Reshaping a nanobody interface against a dehydratase

The target was a protein dehydratase from Rhodospirillales, possibly a single domain of it: MGQTVSKEAYLAMQGEEMAAGSWFHIDQARINQFADATGDHQFIHVDTERAAATPFGTTIAHGFLSLSLLPHLNAEISVKPENVAMQINYGLNKVRFINPVKVGSDVRVRNKILSIEEKGPGRLLITTEVTMDIKGEERPAFIAETLTMTVLEDG

The starting binder was a nanobody of 118 residues: QVQLVESGGGLVRPGGSLRLSCAASGSTIDNSVMGWYRQAPGKQRELVARIFPDGRAHYADSVKGRFTISRDNAKNAVYLQMNSLKPEDTAVYYCNAQYVFDEDGYYWGQGTQVTVSS

Predicted starting complex, target first:
């Protein structure tokens, strides 16, 4: 789990990069479940034989599967202020999918807090640069700029 | 554009009660965080009470047990019932609305004066 700090300490973390998270394994079962949930059964994700004949040599995870892992993977490395009443994934400013995640790969996240803005009493907008690494590869799976709205109980 | 209009302020003796109302227009309050803040002369604006979309409320320690915040989404309004009023409660009371799915979605009313004096 992440870490909870005072509001003052949290605001001071603007510009800091968190320690990288643990490696998370991507198997075919997970890819198939995501395909079922989204209806995206393109052969490159779910058809092992056809995917093996491509330049990738195997099936690959959906880019959006990789992105959707952020709430889970970020929980380990996140820092939040005390007295949070609500946290909402407000959106993203941008995301670029860079390197495909092959089945059997391990991924992890690294976060850098770009800014923390007070948008009203006890209402913080956090902009974070998120990089998903692929173990053994120099190019990440993706780089994204995420937006989180955090509302404090005692704003 | 969202507008918030407070009413119900006035002069009251210590130990008395007042009920403040805040009528919202321009958007529904159904999914907003509503709050009451107050500012006494020479002091910083401070939180009095907040009420979240699910109905959970948070109160400043100085008003717990005496004040109750409530919302009526059908009337697009939020209320502050103030009981056992003290001279220390004298302030301008402001309604605040926060629409958490809108980056710039926070709004203030113009305030209503509450004066508690013998």
């Amino acid at each position: 789990m992440g870490q909870t700090v005072s509001k003052e300490a949290y605001l001071a973390m603007q510009g800091e990069e968190m320690a990288a998270g643990s490696w998370f394994h991507i198997d075919q079962a997970r890819i198939n479940q995501f395909a079922d949930a989204t209806g995206d059964h393109q052969f490159i994700h779910v058809d092992t034989e056809r995917a093996a004949a491509t330049p990738f040599g195997t099936t690959i995870a959906h880019g959006f599967l990789s992105l959707s892992l952020l709430p889970h993977l970020n929980a380990e490395i996140s820092v939040k202020p005390e007295n949070v009443a609500m946290q909402i994934n407000y959106g993203l400013n941008k995301v670029r999918f860079i390197n495909p995640v092959k089945v059997g790969s391990d991924v992890r996240v690294r976060n850098k807090i770009l800014s923390i803005e007070e948008k009203g009493p006890g209402r913080l907008l956090i902009t974070t640069e998120v990089t998903m690494d692929i173990k053994g590869e120099e190019r990440p799976a993706f780089i994204a700029e995420t937006l989180t709205m955090t509302v404090l109980e005692d704003g | 554009q969202v507008q918030l209009v407070e009413s119900g302020g006035g002069l009251v003796r210590p130990g008395g009660s007042l009920r403040l109302s805040c009528a919202a227009s321009g958007s529904t309050i159904d999914n907003s965080v509503m709050g009451w803040y107050r500012q006494a002369p020479g002091k910083q604006r401070e939180l009095v009470a907040r009420i979240f979309p699910d109905g959970r409320a948070h109160y400043a320690d100085s008003v717990k047990g005496r004040f109750t915040i409530s919302r009526d989404n059908a009337k697009n309004a939020v209320y502050l019932q103030m009981n056992s009023l003290k001279p220390e409660d004298t302030a301008v009371y402001y309604c605040n609305a926060q629409y958490v799915f809108d980056e710039d979605g926070y709004y203030w009313g113009q305030g209503t004066q509450v004066t508690v004096s013998s």

The site comprised target strand residues A85, M86, I88, Y90, K119, G120, R123, L125, M149, V151 and L152, with loops at P121–G122 and E153–G155. The nanobody's CDR2 lay by A85, M86 and the end of the target chain, while CDR3 ran past I88, Y90, K119 and R123. Numbering is sequential along each chain, not by an antibody scheme. All structures and binding effects described here were computed, not measured.

Round 1 tested Q98L in CDR3, where the glutamine hydrogen-bonded to the backbone of target P121 and rested against R123. Predicted binding was essentially unchanged, so the starting design remained the current lead. Leucine gave up the hydrogen bond but touched target R123 and V151, and binder Y106 bonded to P121 instead, which may have compensated.

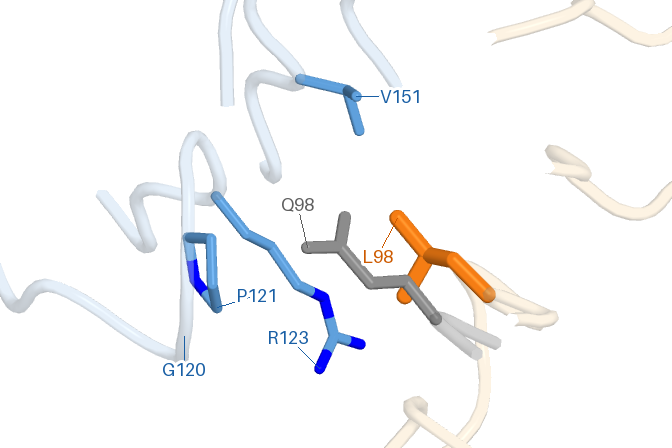
Q98L near target P121, R123 and V151, with the old side chain in gray, the new one in orange and target residues in blue. These views use one predicted model apiece and draw its polar contacts as dashes; the text goes by what most predictions agree on, which may be fewer bonds.

Round 2 made E103A in CDR3. The glutamate formed a salt bridge with target K119 and lay against Y90 and L125, close to the like charge of E117, while its backbone bonded to Y90 and R123. Computed binding went up sharply, and this became the current lead. Alanine kept the backbone bonds and the Y90 contact. Removing a charge from partly nonpolar surroundings near E117 was probably worth more than the salt bridge.

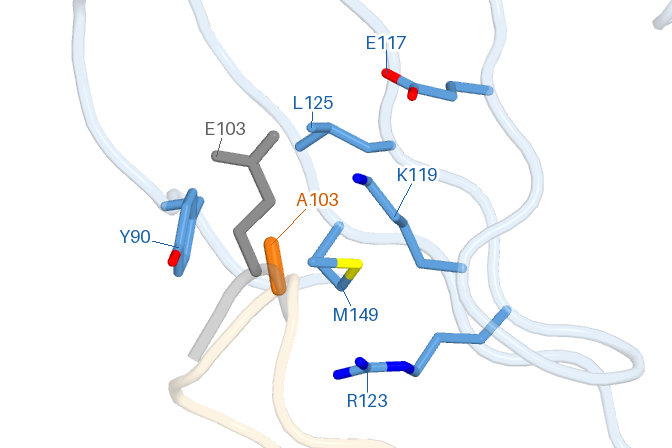
E103A among target Y90, E117, K119, R123 and L125.

In round 3, P53M replaced a CDR2 proline that only grazed target M86. Predicted affinity held level, and the mutation was not kept. Both methionine and the neighboring binder F52 settled against M86, but extra contact there apparently added little.

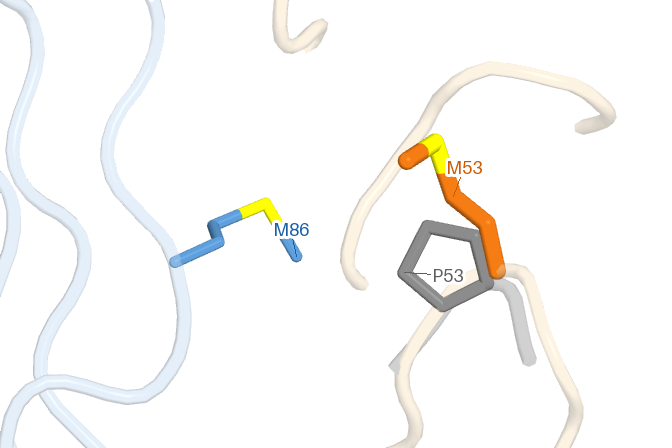
P53M beside target M86.

Round 4 combined F52M and H58Y in CDR2. F52 had touched target A85 and E153, and H58 had touched E153 and D154. The pair gave a predicted gain and entered the current lead. M52 reached target A85, M86 and V151, Y58 lay on A85 and E153, and binder R56 traded a salt bridge with E153 for a bond to the A85 backbone. Flexible methionine may have fitted the nonpolar patch better, though neither mutation was tested alone.

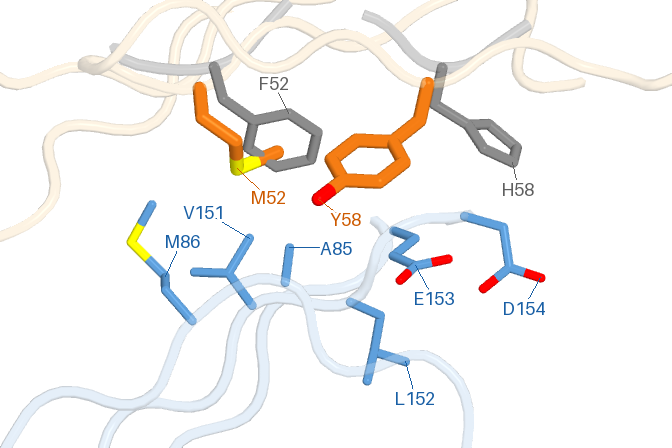
F52M and H58Y with target A85, M86, V151, E153 and D154.

Round 5 introduced P53E, A103L and D104E. In the current lead, P53 touched target M86, A103 sat against Y90 and K119, and D104 formed a salt bridge with K119. Predicted binding was greatly reduced, and the set was discarded. No reliable bound arrangement emerged, so contacts could not explain the loss. Charge beside M86, crowding at 103 and a longer acid at 104 were all possible causes.

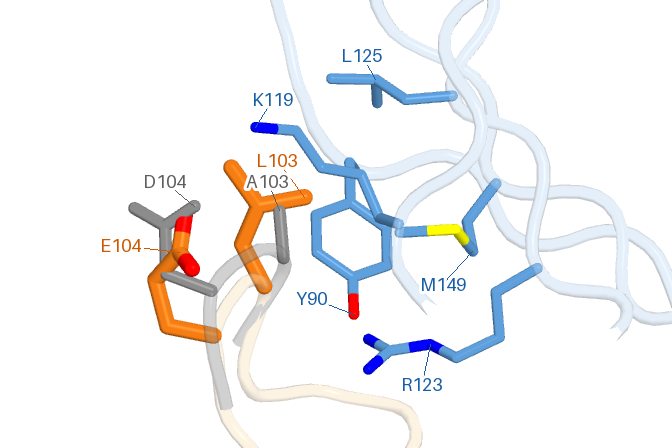
A103L and D104E near target Y90, K119, R123 and L125.

Round 6 made Y99E, G105Y and Y106Q in CDR3. Y99 bonded through its backbone to target R123, G105 scarcely reached R123, and Y106 lay on K119 and G120. The variant ranked lower and was dropped. Both E99 and Y105 made backbone bonds to R123, but Q106 only brushed the target and binder R50 lost contact with D154. Looser packing may have contributed, although the mutations could not be separated.

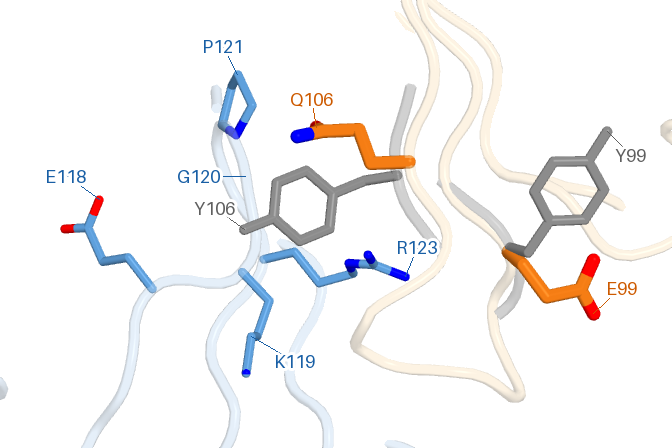
Y106Q and Y99E by target K119, G120, P121 and R123.

Y58K, F101Y and A103E came together in round 7. Y58 had rested on target A85 and E153, F101 lightly on I88 and Y90, and A103 on Y90 and K119. Predicted affinity decreased steeply, leaving the current lead in place. The complex could not be modelled with confidence. Given round 2, the restored glutamate was a likely contributor, though the other mutations may also have mattered.

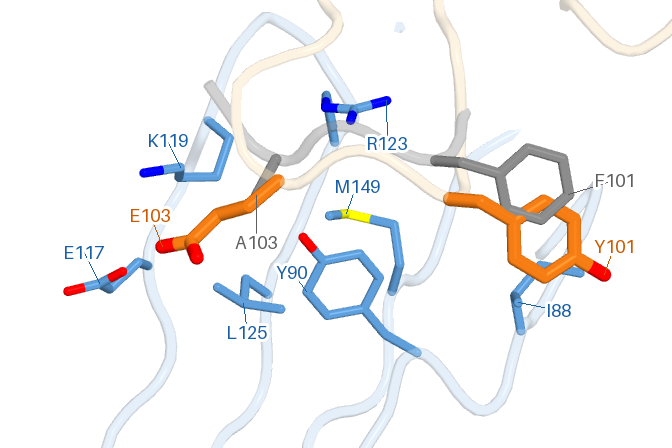
A103E and F101Y near target I88, Y90, E117, K119 and R123.

Round 8 paired Q98E with A103E. Q98 bonded to the target P121 backbone and touched R123, while A103 made backbone bonds to Y90 and R123. The result was a large predicted loss, and neither was kept. Salt bridges formed from E98 to R123 and from E103 to K119, but E103 again neared target E117 and lost its backbone bond to R123. Binder Q98's bond to P121 was gone, and Y37 and R50 also let go of that proline. The new ion pairs apparently could not offset these costs.

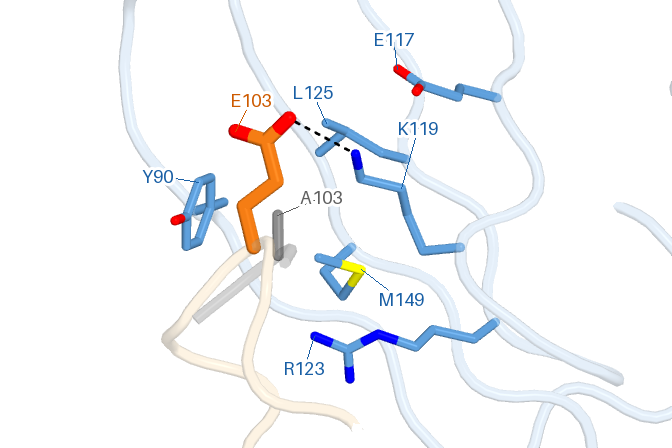
A103E with target Y90, E117, K119, R123 and L125.

Round 9 tested Q98G, Y99D and Y106D. Q98 contacted target P121 and R123, the Y99 backbone bonded to R123, and Y106 covered K119 and G120. Predicted binding was improved, and all three joined the current lead. G98 hardly touched the target, D99 kept the backbone bond, and D106 rested on G120. Binder N96 now met P121, and R50 gained a bond to the E153 backbone. Smaller side chains may have let the loop settle, and the acids may have suited nearby K119 and R123, but no mutation could be credited individually.

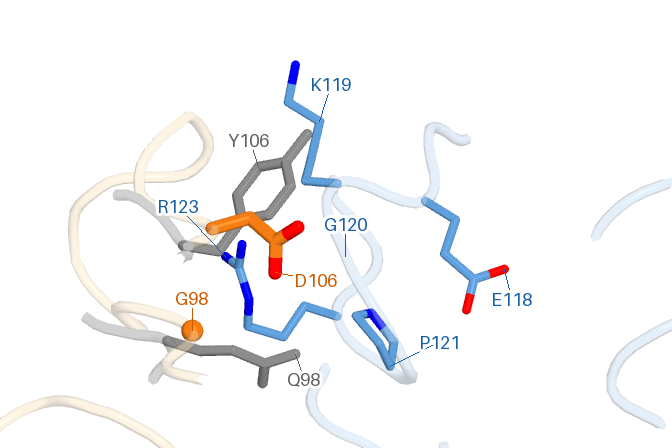
Y106D and Q98G near target K119, G120, P121 and R123.

Round 10 made G105E at a glycine whose backbone now bonded to target R123. Computed binding stayed about the same, so glycine was retained. The backbone bond survived, and binder D106 gained a salt bridge to R123. Such a pairing, if exposed to water, would be expected to add little.

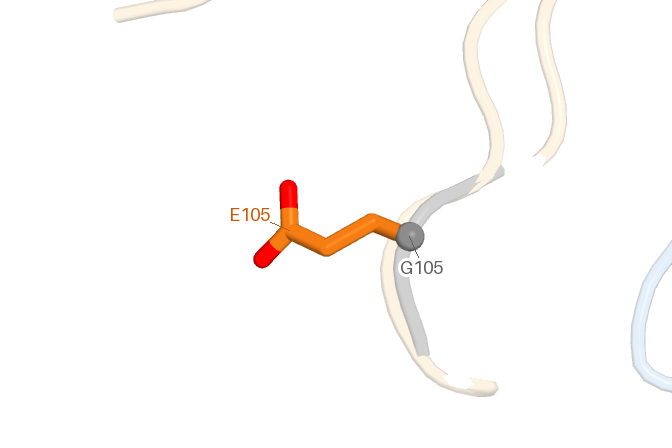
G105E, with no target residue close enough to be drawn.

Round 11 tried R50Y in CDR2. The arginine hydrogen-bonded to the backbones of target P121, L152 and E153 and lay against D154 and G155. Computed binding went down drastically, and the mutation was rejected. No dependable complex was obtained. Tyrosine lacks arginine's positive charge and multiple hydrogen-bond donors, so it probably could not hold both target loops.

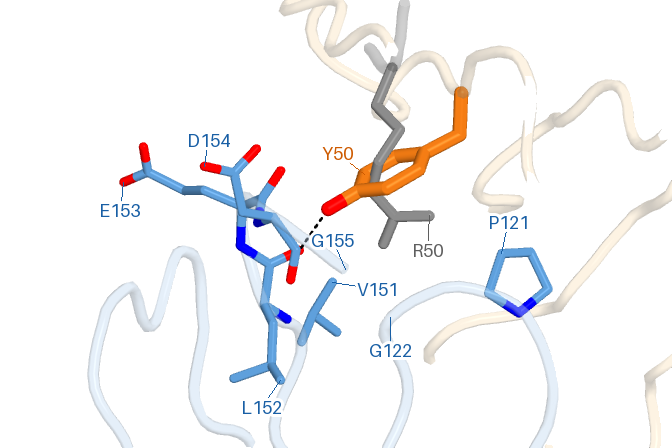
R50Y among target P121, L152, E153, D154 and G155.

Round 12 combined N96T and F101Y in CDR3, where N96 touched target P121 and F101 touched I88. This design ranked far lower and was set aside. T96 made no lasting target contact, while Y101 stayed on I88. The lost P121 contact or a hydroxyl near a nonpolar surface could have been responsible, though these modest changes did not clearly explain so large a drop.

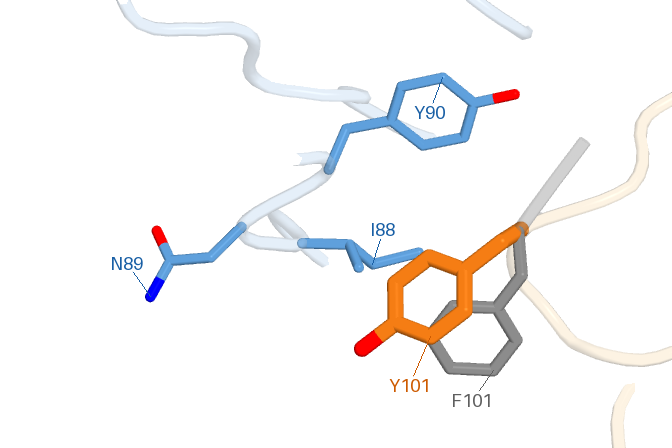
F101Y beside target I88, N89 and Y90.

In round 13, Y58L and V100A altered residues lying on target E153 and on I88 and V151, respectively. Predicted affinity decreased markedly, and the current lead stood. L58 still touched E153, but A100 barely reached the nonpolar patch, and binder M52 slipped off V151. Underfilling that patch was a plausible cause, though a cost from Y58L could not be excluded.

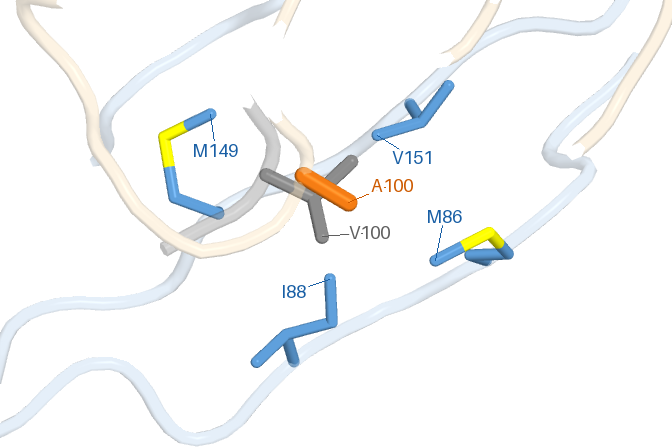
V100A facing target M86, I88, M149 and V151.

Round 14 made V33L in CDR1, Y58D and D102Q. V33 touched target V151, Y58 rested on E153, and D102 skimmed Y90 and R123. A large predicted loss followed, and none was kept. L33 extended to G122 and Q102 remained peripheral. D58 bonded to the D154 backbone but put negative charge beside E153, and binder R50 lost its bond to P121. Repulsion and a disturbed R50 may both have contributed.

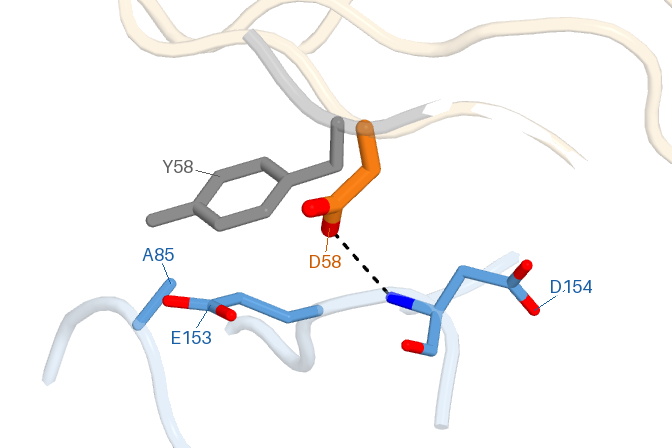
Y58D near target A85, E153 and D154.

Round 15 introduced D102G, A103Y and G105K. D102 made only faint contact with target Y90 and R123, A103 bonded to their backbones' neighborhood through its own main chain and touched K119 and L125, and the G105 backbone bonded to R123. Predicted binding was strongly reduced, and the set was dropped. Y103 lay on Y90 and L125 but lost alanine's backbone bonds, K105 lost the bond to R123, and binder D104 lost its K119 salt bridge. New backbone bonds formed elsewhere in CDR3, suggesting that the loop had shifted, perhaps because of bulk at 103 or lysine near the target's positive charges.

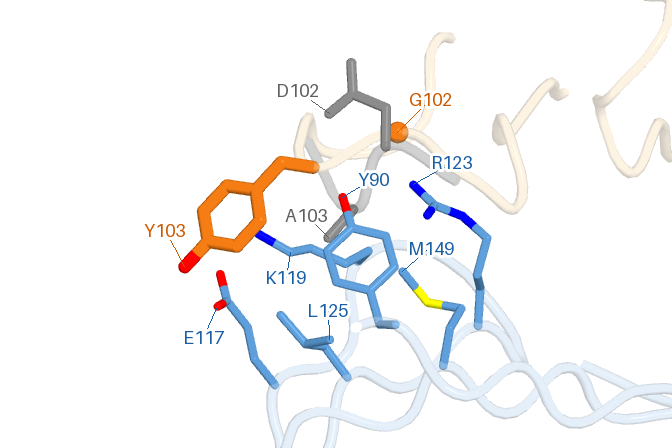
A103Y and D102G near target Y90, K119, R123 and L125.

The best design was the lead from round 9, carrying F52M, H58Y, Q98G, Y99D, E103A and Y106D. Its interface was modelled with confidence, and its predicted binding was far better than at the start: QVQLVESGGGLVRPGGSLRLSCAASGSTIDNSVMGWYRQAPGKQRELVARIMPDGRAYYADSVKGRFTISRDNAKNAVYLQMNSLKPEDTAVYYCNAGDVFDADGDYWGQGTQVTVSS

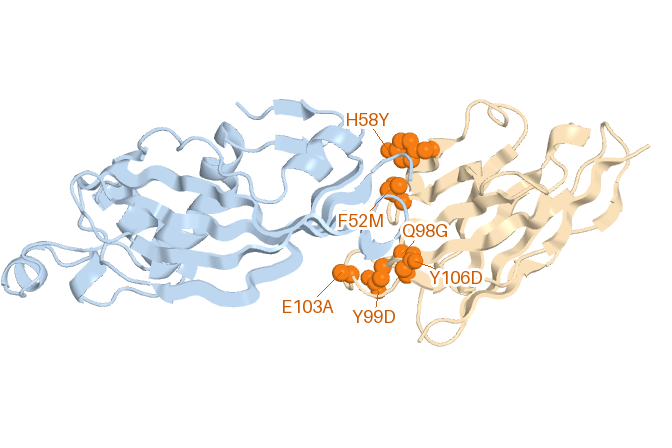
The whole final complex, with the target in pale blue, the binder in pale orange and side chains that differ from the start as orange spheres.

For this target, the predictions favor arginine at binder position 50, bridging the backbones of target P121, L152 and E153, and a small, uncharged residue at 103, beside target Y90, K119 and L125. Single mutations support both choices. They also favor, on evidence from combined mutations, nonpolar side chains such as M52, V100 and F101 over target A85, I88 and V151, tyrosine at 58 against E153, and N96 joining framework Y37 and W108 around P121. CDR3 is best left able to make backbone bonds to Y90 and R123, with D104 paired to K119 and small residues tolerated at 98, 99 and 106. The predictions argue against replacing R50 and against acids near target E117, and less certainly against an acid at 58, bulk at 103 or shrinking V100. Added salt bridges and extra packing on M86 did not in themselves improve predicted binding.